Designing a minibinder for a stress responsive A/B barrel domain

A protein surface that mixes greasy and charged side chains poses an awkward chemical problem. A binder gains by covering the hydrocarbon, but pays for any charge it strips of water without supplying a partner. Our target, a stress responsive A/B barrel domain protein from Planctomycetia, has such a site: a helical stretch where valine, leucine and isoleucine sit beside glutamate and lysine.

The target sequence: MKNRSRQITIAAALFAAFVVAIQYSDRPHAEEKESGSMIVHDVYFTLKDDSAQEQQRLVDACKKYLQDHPGVVFFAAGLRVPDFKREVNDQNFHVGLHVIFDSRKAHDDYQVAPKHLQFIEECKGNWDKVRVFDTVAEK

The starting design, a helical minibinder of 74 residues: QRLSLADRILRLARRDPSLRRLIAEAARDGIDVVLELAQAKDPKNRERLKEFARKYRGSASPEARAVFEEFLRE

Here is the predicted structure of the unmutated complex.
Amino acid sequence: MKNRSRQITIAAALFAAFVVAIQYSDRPHAEEKESGSMIVHDVYFTLKDDSAQEQQRLVDACKKYLQDHPGVVFFAAGLRVPDFKREVNDQNFHVGLHVIFDSRKAHDDYQVAPKHLQFIEECKGNWDKVRVFDTVAEK
Amino acid sequence: QRLSLADRILRLARRDPSLRRLIAEAARDGIDVVLELAQAKDPKNRERLKEFARKYRGSASPEARAVFEEFLRE
Repeated sequence: MKNRSRQITIAAALFAAFVVAIQYSDRPHAEEKESGSMIVHDVYFTLKDDSAQEQQRLVDACKKYLQDHPGVVFFAAGLRVPDFKREVNDQNFHVGLHVIFDSRKAHDDYQVAPKHLQFIEECKGNWDKVRVFDTVAEK
Repeated sequence: QRLSLADRILRLARRDPSLRRLIAEAARDGIDVVLELAQAKDPKNRERLKEFARKYRGSASPEARAVFEEFLRE
């Protein structure tokens, strides 16, 4: 059985990592008391058809659909740098997407925003693997 | 056209704010609908999306509920 549940568990664990702010949110206002924390949202895509044209098409779609959302304070999308091959340079992706949100709320709103859903609908057919790393950034 | 449940949910959610709110609520309840929409090829995607449909059909708009009920009957 594919270990899909680890990805869902990791996402739930990331929510649990905000345990002080949002654990069993019986006080919705408490979450926003700590709204100064930024969320760094890093995504690495591997494509089924990994031609240069398809890689660039995904980069262009990221820019078209994902950069203009409330609370985004940094946005970058692009190709893996082909000649960075140190042992610690992971080679197993084609496109990187990097978004920094000024709050947890901005990240959560982005996840369900119509443009983000349109991006998924238009692009997911060529995704082989999507890896997501979400970090609470200290200011 | 015979669209997958994932594609039908994506298209409806783009224009249905109440459905988007249910998707956000489901994530807090441990059903990452956005992840399942992004990984539509996985056979388990259908079962996770049906779990979402089953749990939230009572809160859904009439249009969203009709989509949910259709898939739950099959």

Every structure and binding verdict here comes from computation, not from experiment. Each mutant is compared with the parent sequence, meaning the best design up to that point, and replacements are always in the binder.

1. Problem: Is Arg14His worth synthesizing for tighter binding? Solution: No, it is predicted to bind worse. On the binder's first helix, Arg14 lies against target Leu117 and Gln118 and forms a salt bridge with Glu121. Histidine keeps only the Gln118 contact, probably because it is shorter and mostly uncharged.

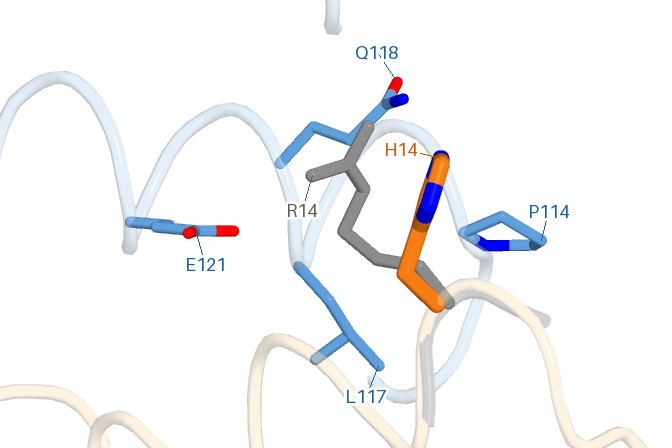
Arg14His beside target Leu117, Gln118 and Glu121, with the old side chain gray, the new one orange and target residues blue. In every panel, a dashed line is a polar contact in that particular model; the text follows the consensus of the predictions, so the two can differ.

2. Problem: Might Leu10Gln bind the target more poorly? Solution: Yes, far poorer binding is expected. Binder Leu10, also on the first helix, nestles among target Leu117, Ile120, Glu121 and Lys124. With glutamine, the binder has no reliable placement. A polar amide is presumably a poor match for the hydrocarbon parts of those side chains.

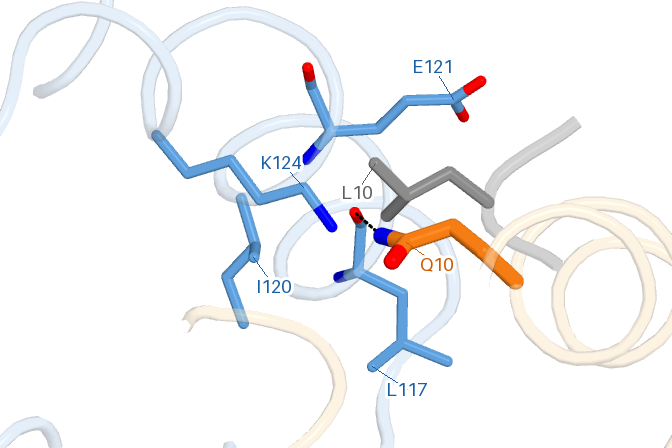
Leu10Gln among target Leu117, Ile120, Glu121 and Lys124.

3. Problem: Does Leu37Phe make a better or a worse binder? Solution: A worse one, by prediction. Leu37, on the binder's third helix, only grazes target Lys124. Phenylalanine reaches target Leu117 and makes a backbone hydrogen bond with Lys124, but the binder shifts and its Leu10 loses target Ile120 and Lys124. The new contacts seem to displace more valuable ones.

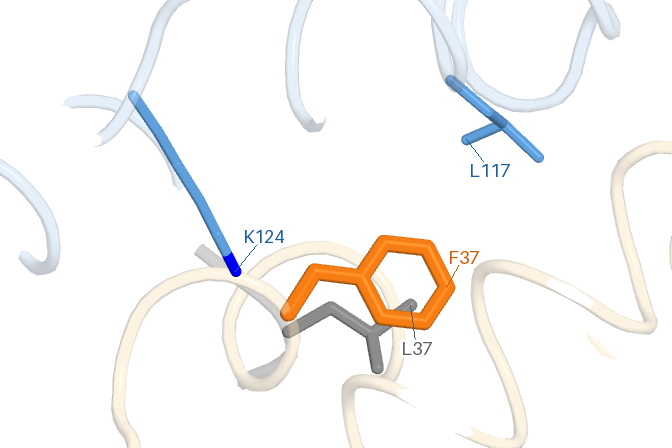
Leu37Phe near target Leu117 and Lys124, with the old binder laid onto the new pose.

4. Problem: After Ala13Ser/Lys41Leu, how well does the design bind? Solution: Much less well, the model suggests. In the parent sequence, first-helix Ala13 brushes target Leu117, and loop residue Lys41 sits near the like charge of target Lys48. The mutant finds no convincing fit despite removing that apparent repulsion, and neither replacement can be blamed alone.

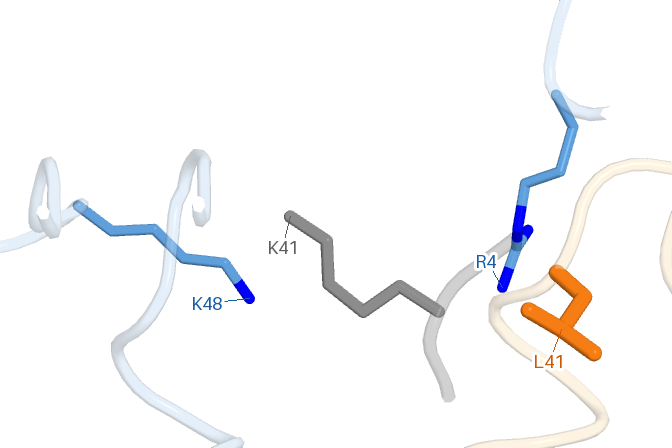
Lys41Leu near target Arg4 and Lys48, with the mutant overlaid on the earlier pose.

5. Problem: Is binding up, down or flat after Lys41Arg? Solution: Flat, as computed. Arginine keeps a positive charge near target Lys48, so the chemistry changes little. Binder Ala38 loses its contact with target Trp127 at no evident net cost, and the parent sequence stays as it is.

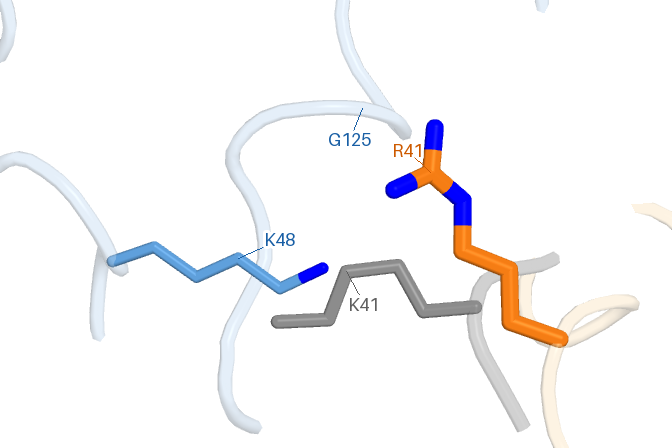
Lys41Arg near target Lys48 and Gly125.

6. Problem: Is Arg20Phe worth making if the goal is a tighter binder? Solution: No, predicted binding is far worse. Arg20, on the binder's second helix, rests against target Val112, Pro114 and Leu117. These partners are nonpolar, yet phenylalanine leaves the complex ill defined. A rigid ring may be unable to follow the path of arginine's flexible chain, or the charged tip may matter too.

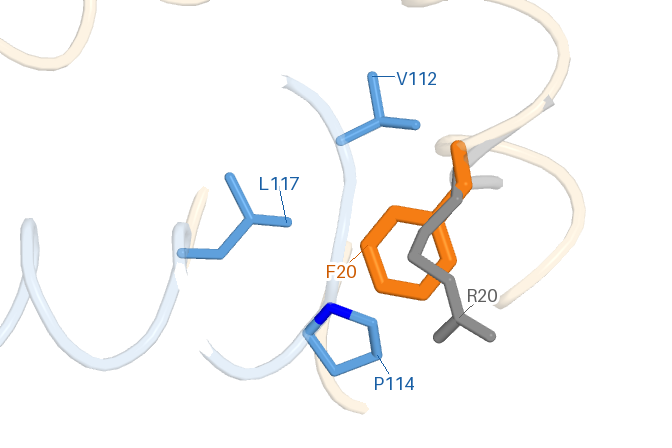
Arg20Phe beside target Val112, Pro114 and Leu117.

7. Problem: Should we expect poorer binding from Arg20Met/Glu36Arg? Solution: Yes, much poorer in the model. Methionine offers target Val112, Pro114 and Leu117 a flexible chain without arginine's tip, while binder Glu36, on the third helix, has no lasting contact to lose. No dependable complex emerges. Flexibility alone may be insufficient at position 20, though the charge reversal at 36 could also be responsible.

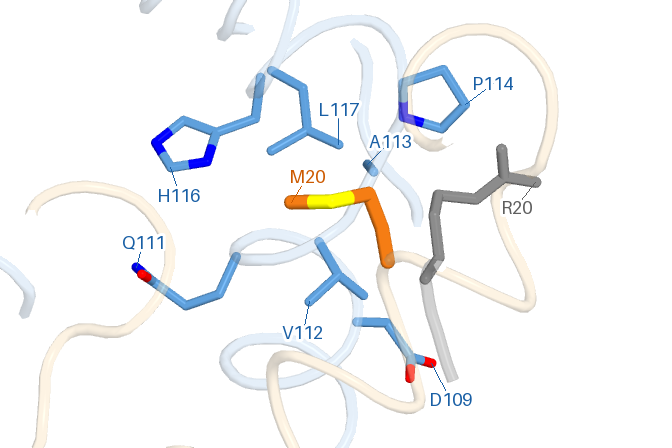
Arg20Met near target Val112, Pro114 and Leu117, with the mutant overlaid on the earlier pose.

8. Problem: Is the binder better or worse with Leu10Met/Arg14Glu? Solution: Far worse, according to the prediction. Both original side chains touch target Leu117 and Glu121, and without them the binder cannot be placed with confidence. Glutamate at 14 would face the like charge of Glu121, a plausible cause, but methionine may also fit poorly at 10.

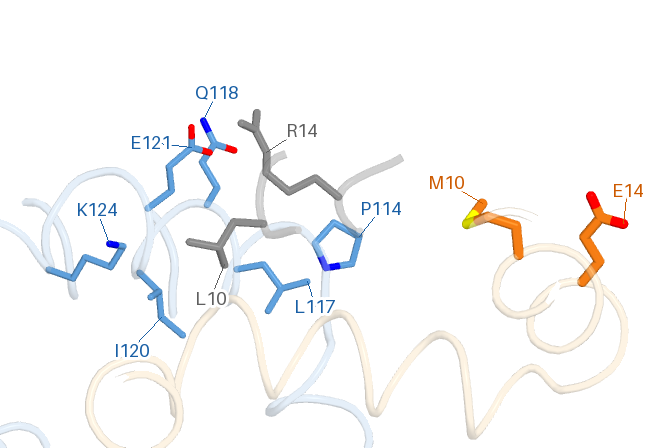
Leu10Met/Arg14Glu overlaid on the earlier pose, near target Leu117, Gln118, Ile120 and Glu121.

9. Problem: How well does the design bind after Ala13Tyr? Solution: It is expected to bind far less well. Binder Ala13 only just reaches target Leu117, and tyrosine yields no trustworthy arrangement. A light contact need not mean spare room, and the large ring probably crowds this part of the interface.

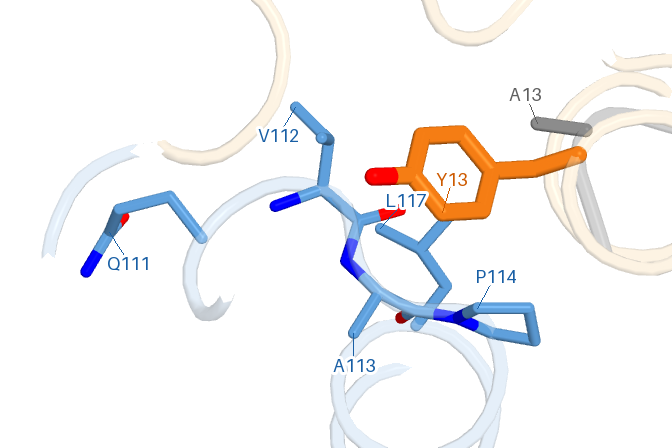
Ala13Tyr overlaid on the earlier pose, near target Val112, Pro114 and Leu117.

10. Problem: Up, down or flat after Asp7Val? Solution: Predicted binding goes down. Asp7, on the binder's first helix, forms a salt bridge with target Lys124, whereas valine merely skims target Glu121. The binder moves and its Leu37 gains a backbone hydrogen bond with Lys124, apparently too little to replace the charge pair.

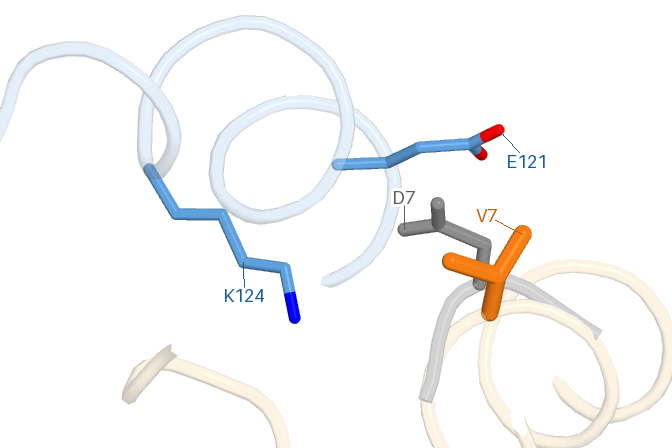
Asp7Val beside target Glu121 and Lys124.

11. Problem: Would Gln39Phe be worth synthesizing for tighter binding? Solution: Yes, it is predicted to bind better. Gln39, in a binder loop, has no consistent partner, but phenylalanine settles against target Trp127 and Val130. The pose adjusts, and binder Arg14 gains contact with target Pro114 and a hydrogen bond to Gln118. The ring likely helps by covering an additional hydrophobic patch. This mutant becomes the parent sequence.

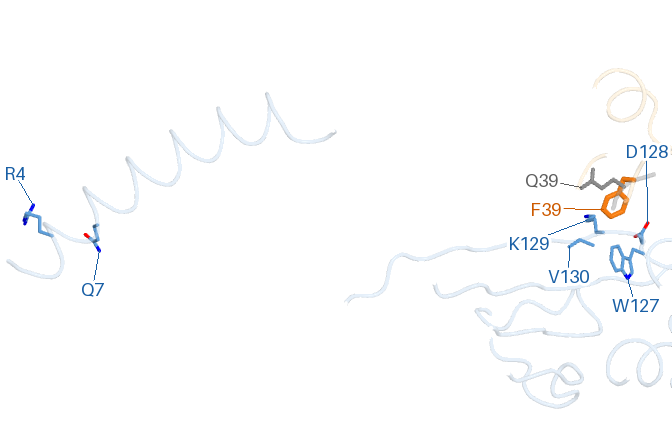
Gln39Phe near target Trp127, Asp128, Lys129 and Val130.

12. Problem: Might Leu10Arg weaken binding? Solution: Yes, a large loss is expected. Arginine could in principle pair with target Glu121, but it also brings a charge against Leu117 and Ile120, next to positive Lys124. Leucine's contacts give way to an uncertain complex, as with glutamine, suggesting that this spot needs a nonpolar side chain.

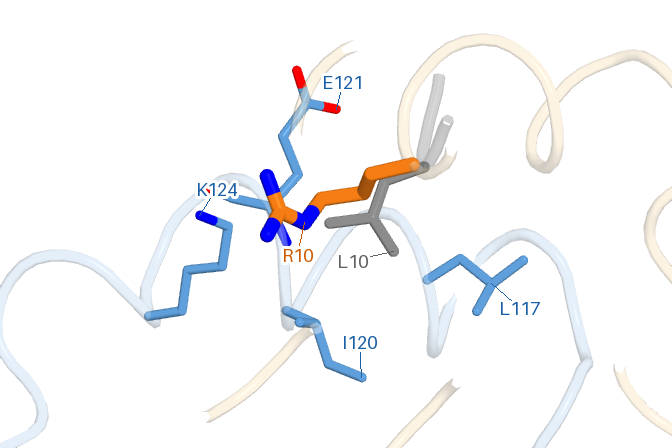
Leu10Arg overlaid on the earlier pose, among target Leu117, Ile120, Glu121 and Lys124.

13. Problem: Does Leu37Ala give a better or a worse binder? Solution: A much worse one, as modelled. Like leucine, alanine scarcely meets target Lys124. However, the binder repositions: its Val34 picks up target Leu117, while its Leu10 loses Leu117, Ile120 and Glu121. Since both larger and smaller replacements disturb Leu10, Leu37 may help set how the binder's helices sit on the target.

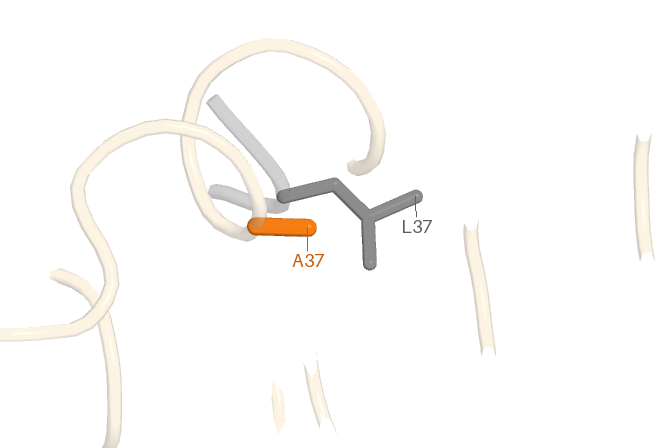
Leu37Ala, with no target residue close enough to be drawn.

14. Problem: After Ala27Met, how well does the binder hold on? Solution: Better than before, the calculation suggests. Ala27, on the binder's second helix, makes no regular contact with the target. Methionine reaches target Gln111, and binder Ala24 now meets target Val112. The longer chain seems to bridge a gap at the edge of the site. Met27 joins Phe39 in the parent sequence.

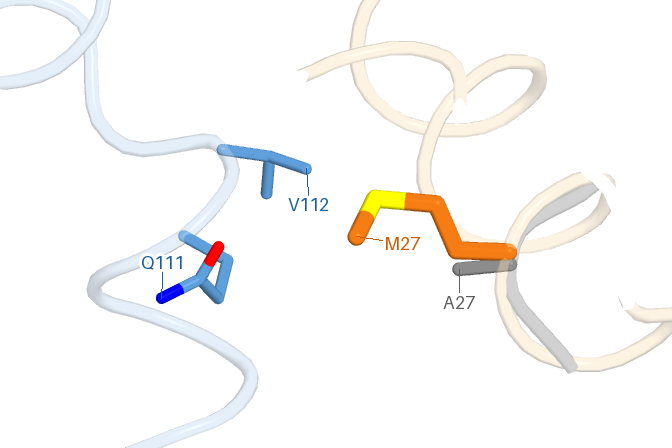
Ala27Met beside target Gln111 and Val112, with the old binder laid onto the new pose.

15. Problem: Does binding go up, go down or stay flat with Ala24Tyr? Solution: Down, in the prediction. On the binder's second helix, tyrosine retains alanine's contact with target Val112 and adds Asp108, but the pose changes. The contacts alone do not explain the loss, though making room for the ring may worsen the fit elsewhere.

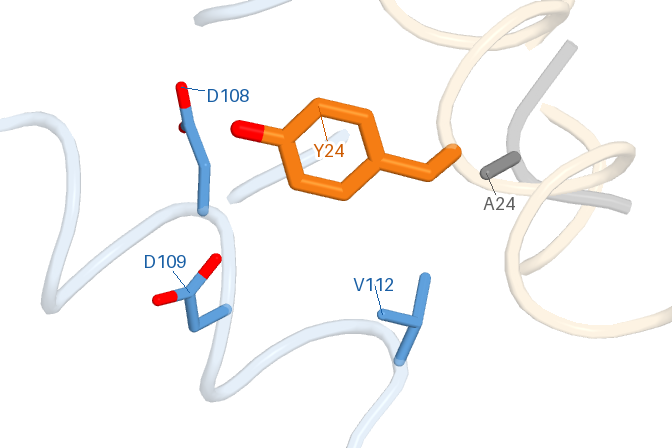
Ala24Tyr near target Asp108, Asp109 and Val112.

16. Problem: Is Ala38Leu worth making for a tighter grip? Solution: No, computed binding is far worse. Ala38, on the binder's third helix, sits directly against target Trp127, and with leucine no credible binding mode appears. Leucine suits tryptophan chemically, so the likely trouble is a lack of room.

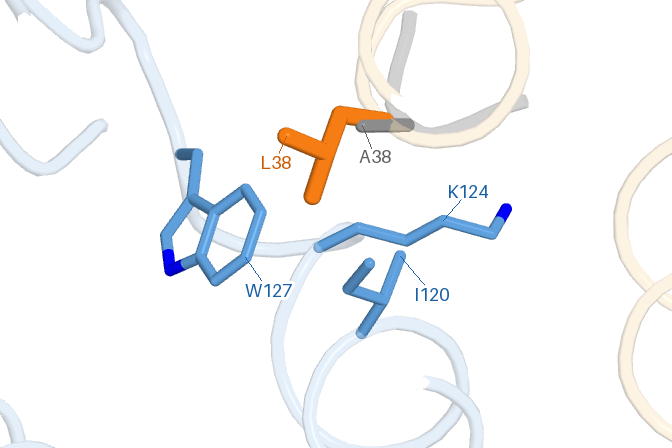
Ala38Leu overlaid on the earlier pose, near target Ile120, Lys124 and Trp127.

17. Problem: Could Arg15Glu/Phe39Asn bind more poorly? Solution: Yes, much poorer binding is predicted. Binder Arg15, on the first helix, has no steady partner, while Phe39 covers target Trp127 and Val130. The mutant's position on the target is unresolved. Trading the ring for a small amide is a likely cause, but the charge reversal at 15 may contribute.

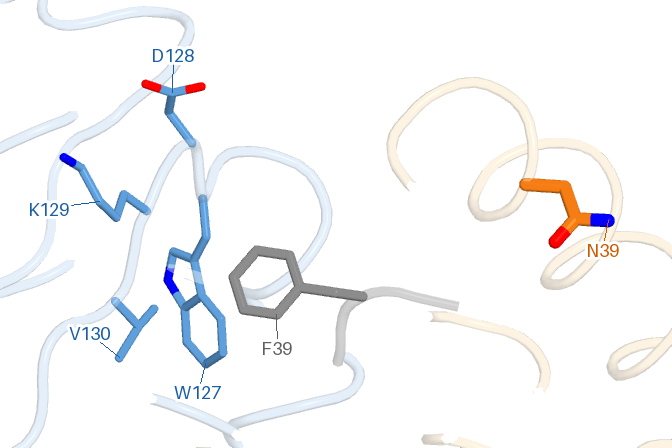
Phe39Asn near target Trp127 and Val130, with the mutant overlaid on the earlier pose.

18. Problem: Does Arg14Met/Ile31Glu turn this into a better or a worse binder? Solution: A better one, by prediction. Methionine gives up arginine's hydrogen bond to target Gln118 and salt bridge with Glu121, but lies along Leu117, Gln118 and Glu121. Binder Ala38 also gains target Lys124. Loop position 31 has no persistent target contact before or after. Given the histidine result, reach at 14 may matter more than positive charge, although neither replacement is tested alone. Both enter the parent sequence.

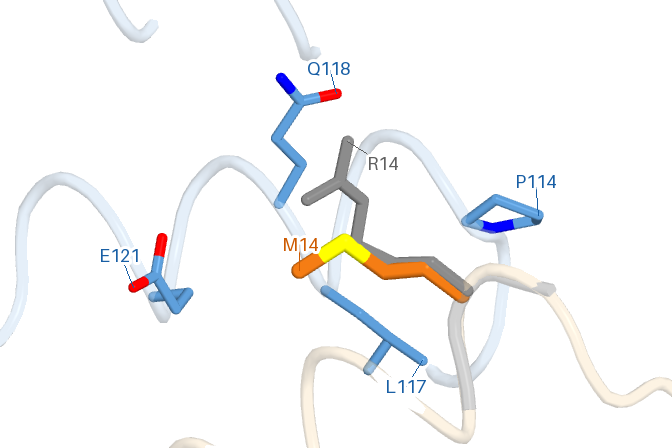
Arg14Met beside target Pro114, Leu117, Gln118 and Glu121.

19. Problem: Up, down or flat after Ala38Glu? Solution: Modelled binding is sharply down. Alanine touches target Lys124 and Trp127, whereas glutamate touches Ile120 and Trp127. Binder Met27 loses target Gln111. Binder Leu37 gains a backbone hydrogen bond with Lys124, and binder Asp7 escapes the like charge of target Glu121, but these do not compensate. As with leucine, bulk is a likely problem, here compounded by a charge against nonpolar surface.

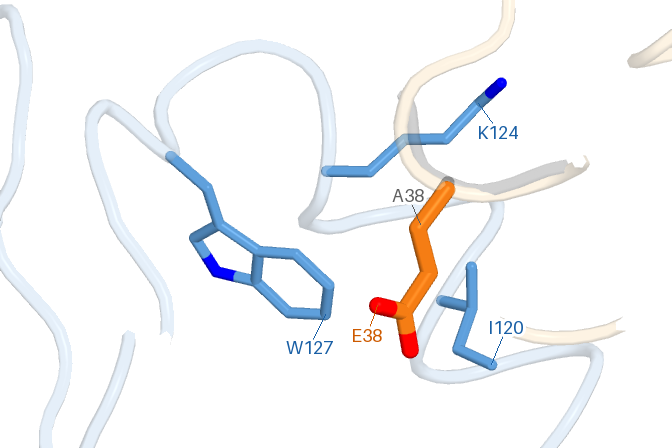
Ala38Glu near target Ile120, Lys124 and Trp127.

The best design is mutant 18, which carries Arg14Met/Ala27Met/Ile31Glu/Gln39Phe. It is predicted to bind far better than the starting design, and its interface is modelled with confidence.

Its sequence: QRLSLADRILRLAMRDPSLRRLIAEAMRDGEDVVLELAFAKDPKNRERLKEFARKYRGSASPEARAVFEEFLRE

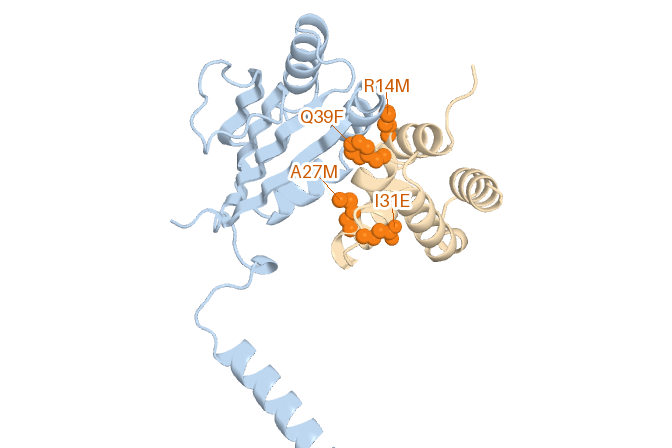
The whole final complex, with the target pale blue, the binder pale orange and side chains that differ from the start as orange spheres.

So what does this target want? The predictions favor a nonpolar center with paired charges at its rim. Binder Leu10 sits against target Leu117 and Ile120, flanked by salt bridges from binder Asp7 to target Lys124 and from binder Arg11 to target Glu121. Binder position 14 appears to suit a long, flexible chain that reaches Leu117, with methionine doing best in the company of Glu31. Arginine remains the favored choice at binder position 20, against target Pro114 and Leu117.

The predictions also favor extending the interface from positions that start out idle: an aromatic ring at binder position 39 for target Trp127 and Val130, and methionine at 27 for target Gln111. They favor keeping alanine at binder positions 13, 24 and 38, and leucine at 37. The changes they disfavor are polar or charged side chains at 10, loss of the salt bridge at 7, bulk where alanine already meets the target, and new contacts won at the expense of Leu10.